Q: The target is a PTS EIIA type-4 domain-containing protein from Solobacterium: MIGLIITGNGKFPEGVSSAVEILSGKLEAYETVSFLLEETVDQFINRLRTAIESMKQSGNILIMADVLDSTTYREACTLAKEYAAECNIDVVAGLNVGMVLQASMARSYIHNVNDLAALAVEAGHSQIVDFDEKLPDEDIA

The starting design is a 65-residue minibinder: SVLDMLIDFGDMNIDPRIMLLRSPSFLRKFVKILLKERGEDEGLTEEEFDRIVDSISEKLKKKFQ

The predicted pose of the binder on its target:
Amino acid sequence: MIGLIITGNGKFPEGVSSAVEILSGKLEAYETVSFLLEETVDQFINRLRTAIESMKQSGNILIMADVLDSTTYREACTLAKEYAAECNIDVVAGLNVGMVLQASMARSYIHNVNDLAALAVEAGHSQIVDFDEKLPDEDIA
Amino acid sequence: SVLDMLIDFGDMNIDPRIMLLRSPSFLRKFVKILLKERGEDEGLTEEEFDRIVDSISEKLKKKFQ
Repeated sequence: MIGLIITGNGKFPEGVSSAVEILSGKLEAYETVSFLLEETVDQFINRLRTAIESMKQSGNILIMADVLDSTTYREACTLAKEYAAECNIDVVAGLNVGMVLQASMARSYIHNVNDLAALAVEAGHSQIVDFDEKLPDEDIA
Repeated sequence: SVLDMLIDFGDMNIDPRIMLLRSPSFLRKFVKILLKERGEDEGLTEEEFDRIVDSISEKLKKKFQ
């Protein structure tokens, strides 16, 4: 089973995971790693490394980060490259609850981490909508 | 079958059928990945693939009305 690591600034991973637990129940092979205000980047990297080490025997890990190009995302990408000889690690960013829900269900059927990552990105986009996503045709003409 | 896999989603606390049906692009990508993993994507034209996705979408709507 592909392991999931949720990482982000502050309590974002815990908040997302709280919502996921209500909606889908407790998940196995699932870790959170927060970058806290009082931490150094090295402390954050060490905790992210520890989460990877705890899951690498599965052979596949998807890391889901809060903000594109922030420290959490960039350090996750660096570690994914570092572990490439031991484990297939992919990283996605712009996390929302829908990405986690769909990835957690789809990983029962999908065994390639890059395919799961692509599907998670699509799931994330599908959950971003405006209430009135179509303008009435009469009003525009 | 790919349809049987997608129906199993309906046993979850969340209704993933609603999420799959609300996003045609997600359903298409999921079906494409599943067919590839099963070795069933070879020789399919884009039109044949579209028919498979439409058929699955209709069957899912029918099963979970």

Where do they meet?

A: The site is mostly helical. Binder helix 1 lies against target Met105 and Tyr109, helix 2 reaches target Leu23 and Gln102, and helix 3 runs from target Glu122 past Leu119 to the loop bearing Ile110 and His111. All structures and binding effects here are computed, not measured.

Q: What happens when the first candidate changes binder serine 23 to phenylalanine?

A: It is predicted to destabilize the complex. Ser23, in a loop, only grazes target Ser126. A bulky ring may not fit there, but this candidate cannot be placed reliably, so the cause is uncertain.

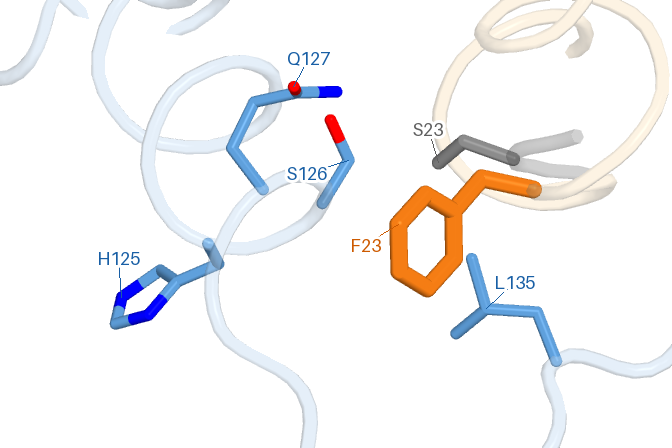
Serine 23 to phenylalanine near target Ser126 and Gln127, with the old side chain gray, the new one orange and target residues blue. Here and below, any dashes link polar atoms that lie close in one sampled model; only those that persist from model to model count as bonds in the text.

Q: And binder glutamate 37 to leucine, in helix 3?

A: That is predicted to be severely damaging. Glu37 hydrogen-bonds to target His111, including its backbone, despite the like charge of target Asp115 nearby. Leucine's side chain cannot make those bonds, which may be why no dependable binding arrangement emerges.

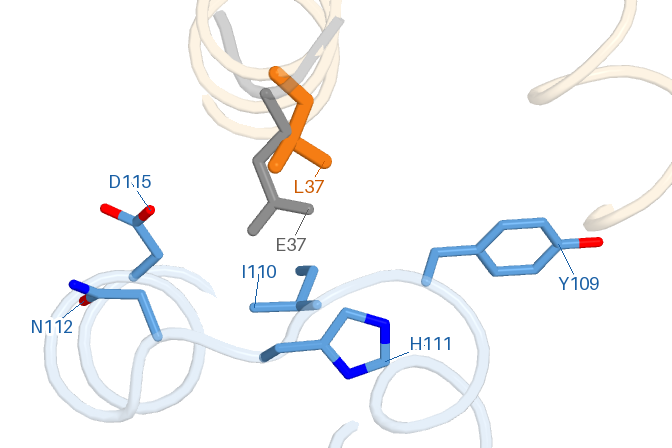
Glutamate 37 to leucine, with target His111 and Asp115.

Q: What about binder methionine 5 to tryptophan, in helix 1?

A: The prediction is that it is probably damaging. Met5 rests against target Tyr109 and hydrogen-bonds to it through its backbone. A rigid ring might fit less easily, though the new geometry is unresolved.

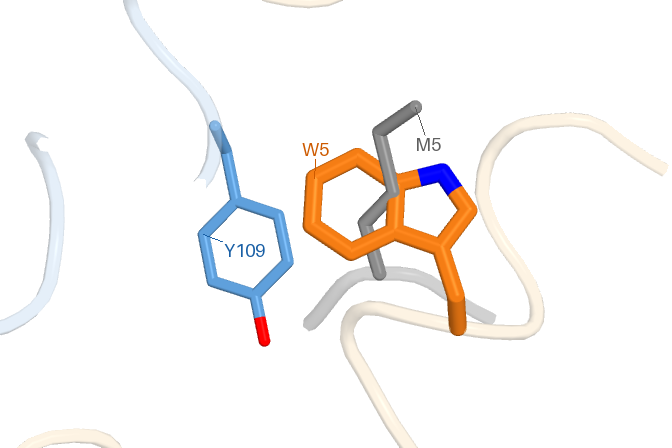
Methionine 5 to tryptophan beside target Tyr109.

Q: How does binder phenylalanine 30 to tryptophan fare?

A: The substitution is predicted to destabilize the complex. Phe30, in helix 3, nestles among target Ala106, Ile110 and Leu119. With tryptophan the binder's placement is uncertain, suggesting this hydrophobic patch has little spare room.

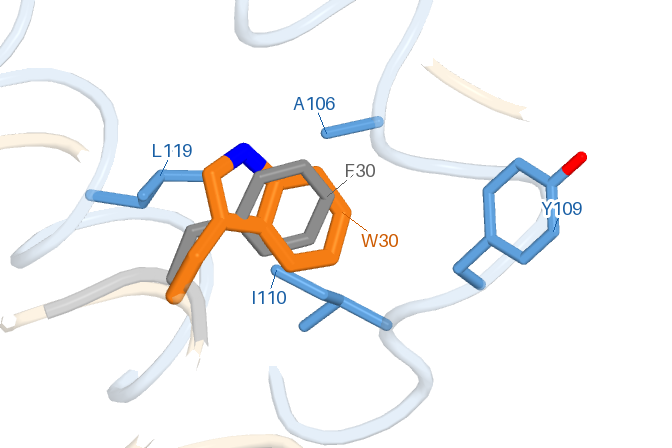
Phenylalanine 30 to tryptophan, with target Ala106, Ile110 and Leu119.

Q: Suppose the substitution is binder glutamate 37 to arginine?

A: Strong destabilization is predicted. A positive charge might seem to suit target Asp115, but arginine cannot accept hydrogen bonds from target His111 as glutamate can. No convincing complex forms in the prediction.

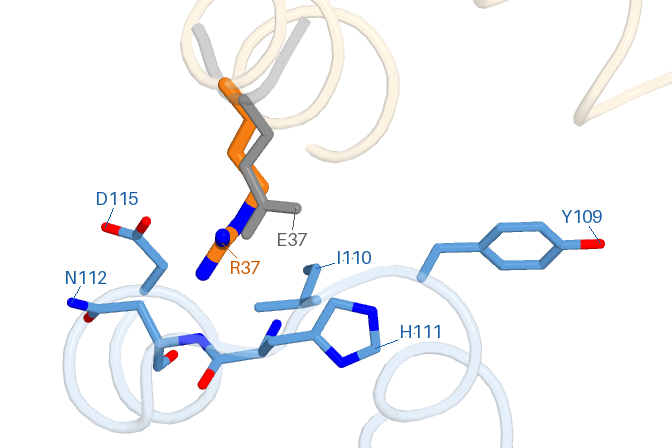
Glutamate 37 to arginine near target His111 and Asp115.

Q: What does binder isoleucine 14 to proline do?

A: It is predicted to be tolerated, without a gain, so the baseline stays. This helix 2 position loses its contact with target Leu23. Possibly in compensation, binder Asn13 hydrogen-bonds to that residue's backbone, while binder Phe9 and Met12 reach target Ala106 and Tyr109, respectively.

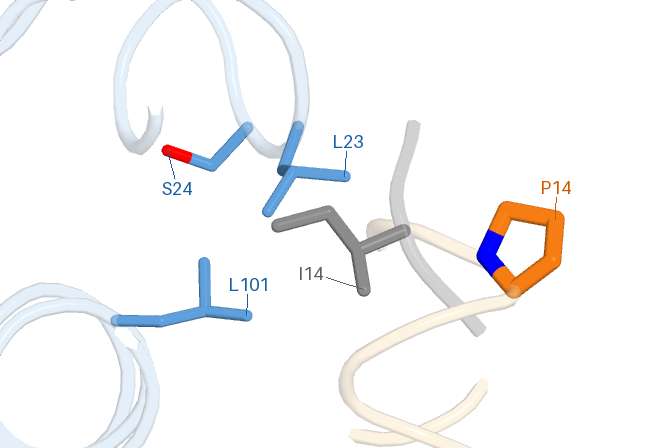
Isoleucine 14 to proline, with target Leu23, Ser24 and Leu101.

Q: And binder glutamate 37 to lysine?

A: This is predicted to be highly damaging, and leaves no trustworthy placement. Like leucine and arginine, lysine lacks the carboxylate that seems to secure the target's His111 loop.

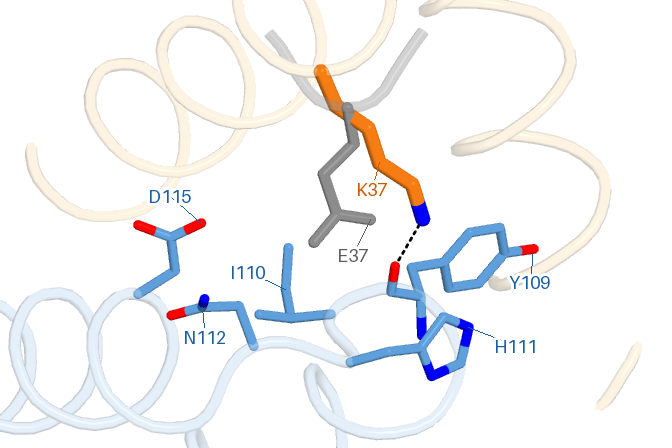
Glutamate 37 to lysine beside target His111 and Asp115.

Q: What comes of binder phenylalanine 9 to methionine, in helix 1?

A: It is predicted to be neutral and is not kept. Methionine covers target Met105 and Tyr109 as the ring does, so a flexible hydrophobic chain may suffice. Elsewhere, binder Ile14 loses target Leu23, and binder Met19 loses target Gln127.

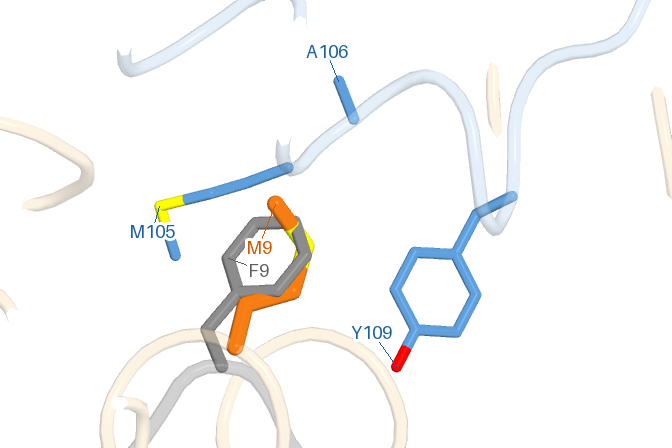
Phenylalanine 9 to methionine, with target Met105 and Tyr109.

Q: How about binder methionine 12 to lysine, in the same helix?

A: It is predicted to stabilize the complex and becomes the baseline. Lysine keeps the contact with target Met105, presumably through its hydrocarbon stem. Binder Asp8 now touches and hydrogen-bonds to target Tyr109, and binder Phe9 reaches target Ala106. These gains may outweigh binder Ile14 and Phe26 losing target Leu23 and Glu122, respectively.

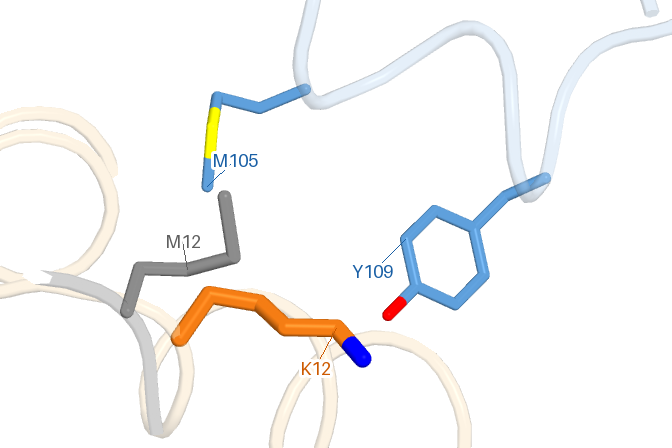
Methionine 12 to lysine near target Met105 and Tyr109.

Q: What about binder leucine 34 to methionine, in helix 3?

A: That is predicted to be damaging. Both side chains lean on target Tyr109, so the contacts do not explain the difference.

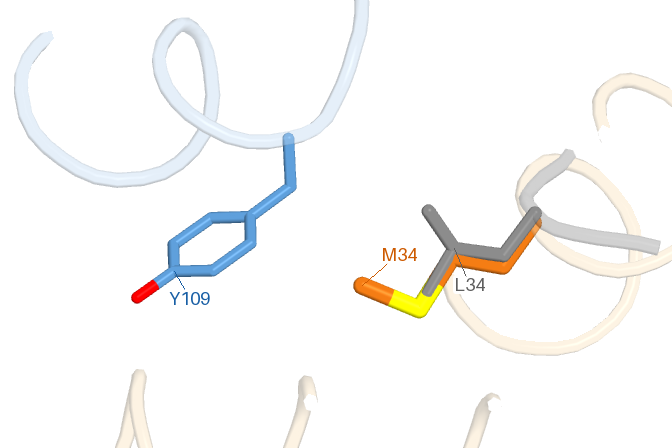
Leucine 34 to methionine beside target Tyr109.

Q: And binder arginine 22 to isoleucine, in helix 2?

A: It is predicted to destabilize the complex. Arginine only brushes target Leu135, Asp137 and Ile140, whereas isoleucine meets target Met105 and the binder shifts. Other contacts appear, including binder Leu6 with target Met105, but binder Asp8 loses target Tyr109 and binder Phe9 loses target Ala106, apparently a poor trade.

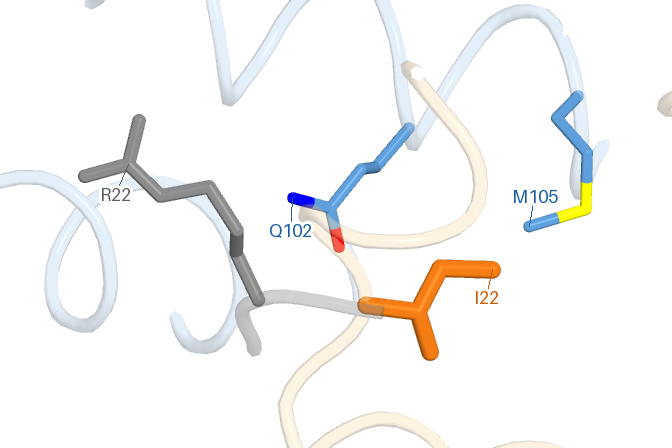
Arginine 22 to isoleucine near target Gln102 and Met105, with the old binder overlaid on the new pose.

Q: How does binder glutamate 37 to arginine fare on this baseline?

A: It is again predicted to be damaging. Arginine hydrogen-bonds to the backbone of target Tyr109, giving up glutamate's bonds to target His111 and Asn112. Binder Met19, Phe30 and Leu34 also lose contacts, suggesting that Glu37 helps seat the wider interface.

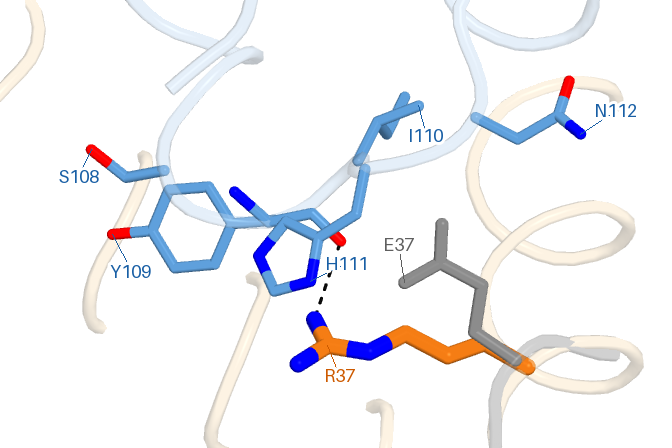
Glutamate 37 to arginine, with target Tyr109, His111 and Asn112.

Q: What does binder lysine 29 to glutamate do?

A: It is predicted to destabilize the complex greatly. Lys29, in helix 3, lies along target Ala118, Leu119 and Glu122. Glutamate may be repelled by that last residue, though there is no reliable structure to confirm it.

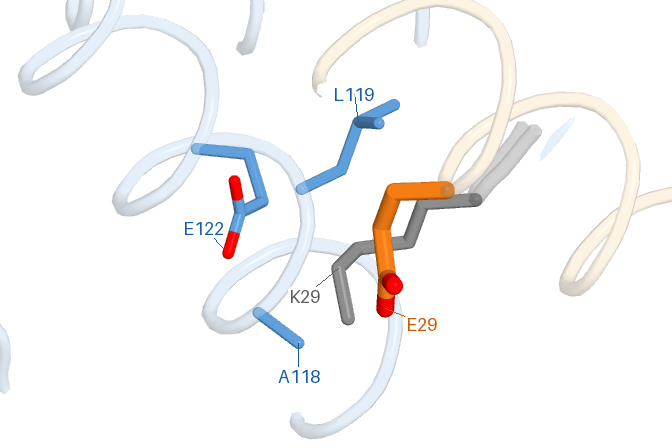
Lysine 29 to glutamate near target Ala118, Leu119 and Glu122.

Q: And binder proline 16 to alanine, in helix 2?

A: This is predicted to be highly advantageous, and it joins Lys12 in the baseline. Both proline and alanine touch target Met105. Binder Asn13 replaces Lys12 against that methionine, and the backbone of binder Asp15 gains a hydrogen bond to target Gln102. Removing proline's rigid ring may let this stretch settle against the target.

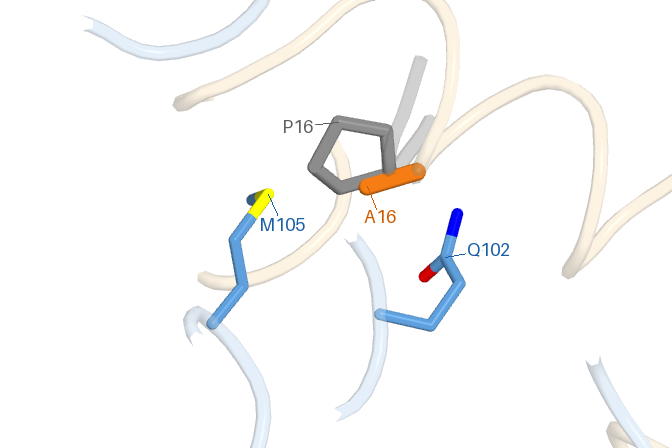
Proline 16 to alanine, with target Gln102 and Met105.

Q: What about binder glutamate 37 to leucine with Ala16 in place?

A: It is predicted to destabilize the complex. The hydrogen bonds to target His111 disappear, and leucine merely skims target Tyr109. Binder Phe30 and Leu34 lose target Ala106 and Tyr109, respectively, again suggesting an anchoring role for glutamate.

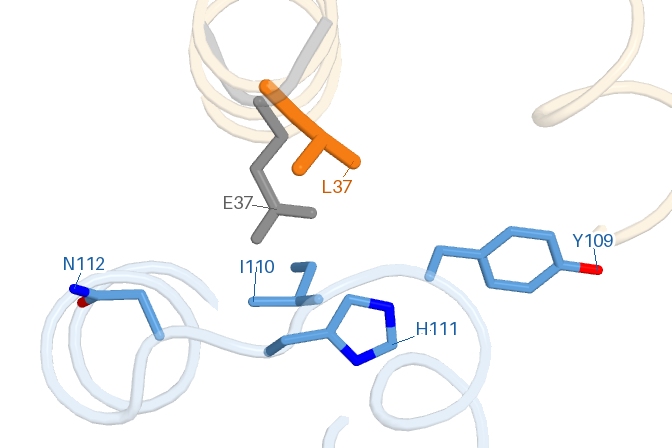
Glutamate 37 to leucine near target Tyr109 and His111.

Q: How does binder aspartate 15 to tyrosine fare, in helix 2?

A: It is predicted to stabilize the complex and is carried forward. Tyrosine retains the contact with target Leu101 and the backbone bond to target Gln102, and also reaches target Leu23. Its ring plausibly suits these leucines better than a charge does. Binder Met19 gains contact with target Ser126, to which binder Ser23 now hydrogen-bonds.

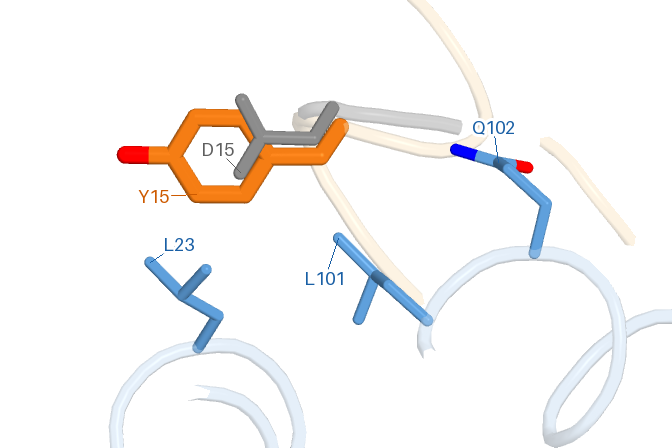
Aspartate 15 to tyrosine, with target Leu23, Leu101 and Gln102.

Q: Which design is best overall?

A: The binder with Lys12, Tyr15 and Ala16, predicted to form a far more stable complex than the starting design: SVLDMLIDFGDKNIYARIMLLRSPSFLRKFVKILLKERGEDEGLTEEEFDRIVDSISEKLKKKFQ

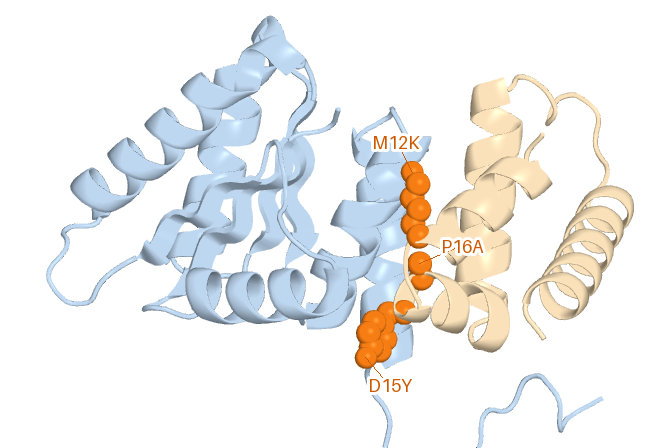
The final complex, with the target pale blue, the binder pale orange and the substituted side chains as orange spheres.

Q: What does this target want from a binder?

A: The predictions favor a hydrophobic center, with binder Phe9, Phe26, Phe30, Ile33 and Leu34 covering the surface around target Met105, Tyr109, Ile110 and Leu119. Methionine also serves at position 9. In helix 2, they favor a small alanine at 16 and a tyrosine at 15 against target Leu23 and Leu101.

Polar contacts surround that center, notably binder Glu37 at the target's His111 loop. Binder Asp8, Ser25 and Lys36 pair with target Tyr109, Glu122 and Asp115, respectively, though no substitution tests them.

The predictions argue most strongly against leucine or a positive charge at binder position 37 and glutamate at 29. They also disfavor phenylalanine at 23, isoleucine at 22, methionine at 34, and tryptophan at 30 and probably at 5.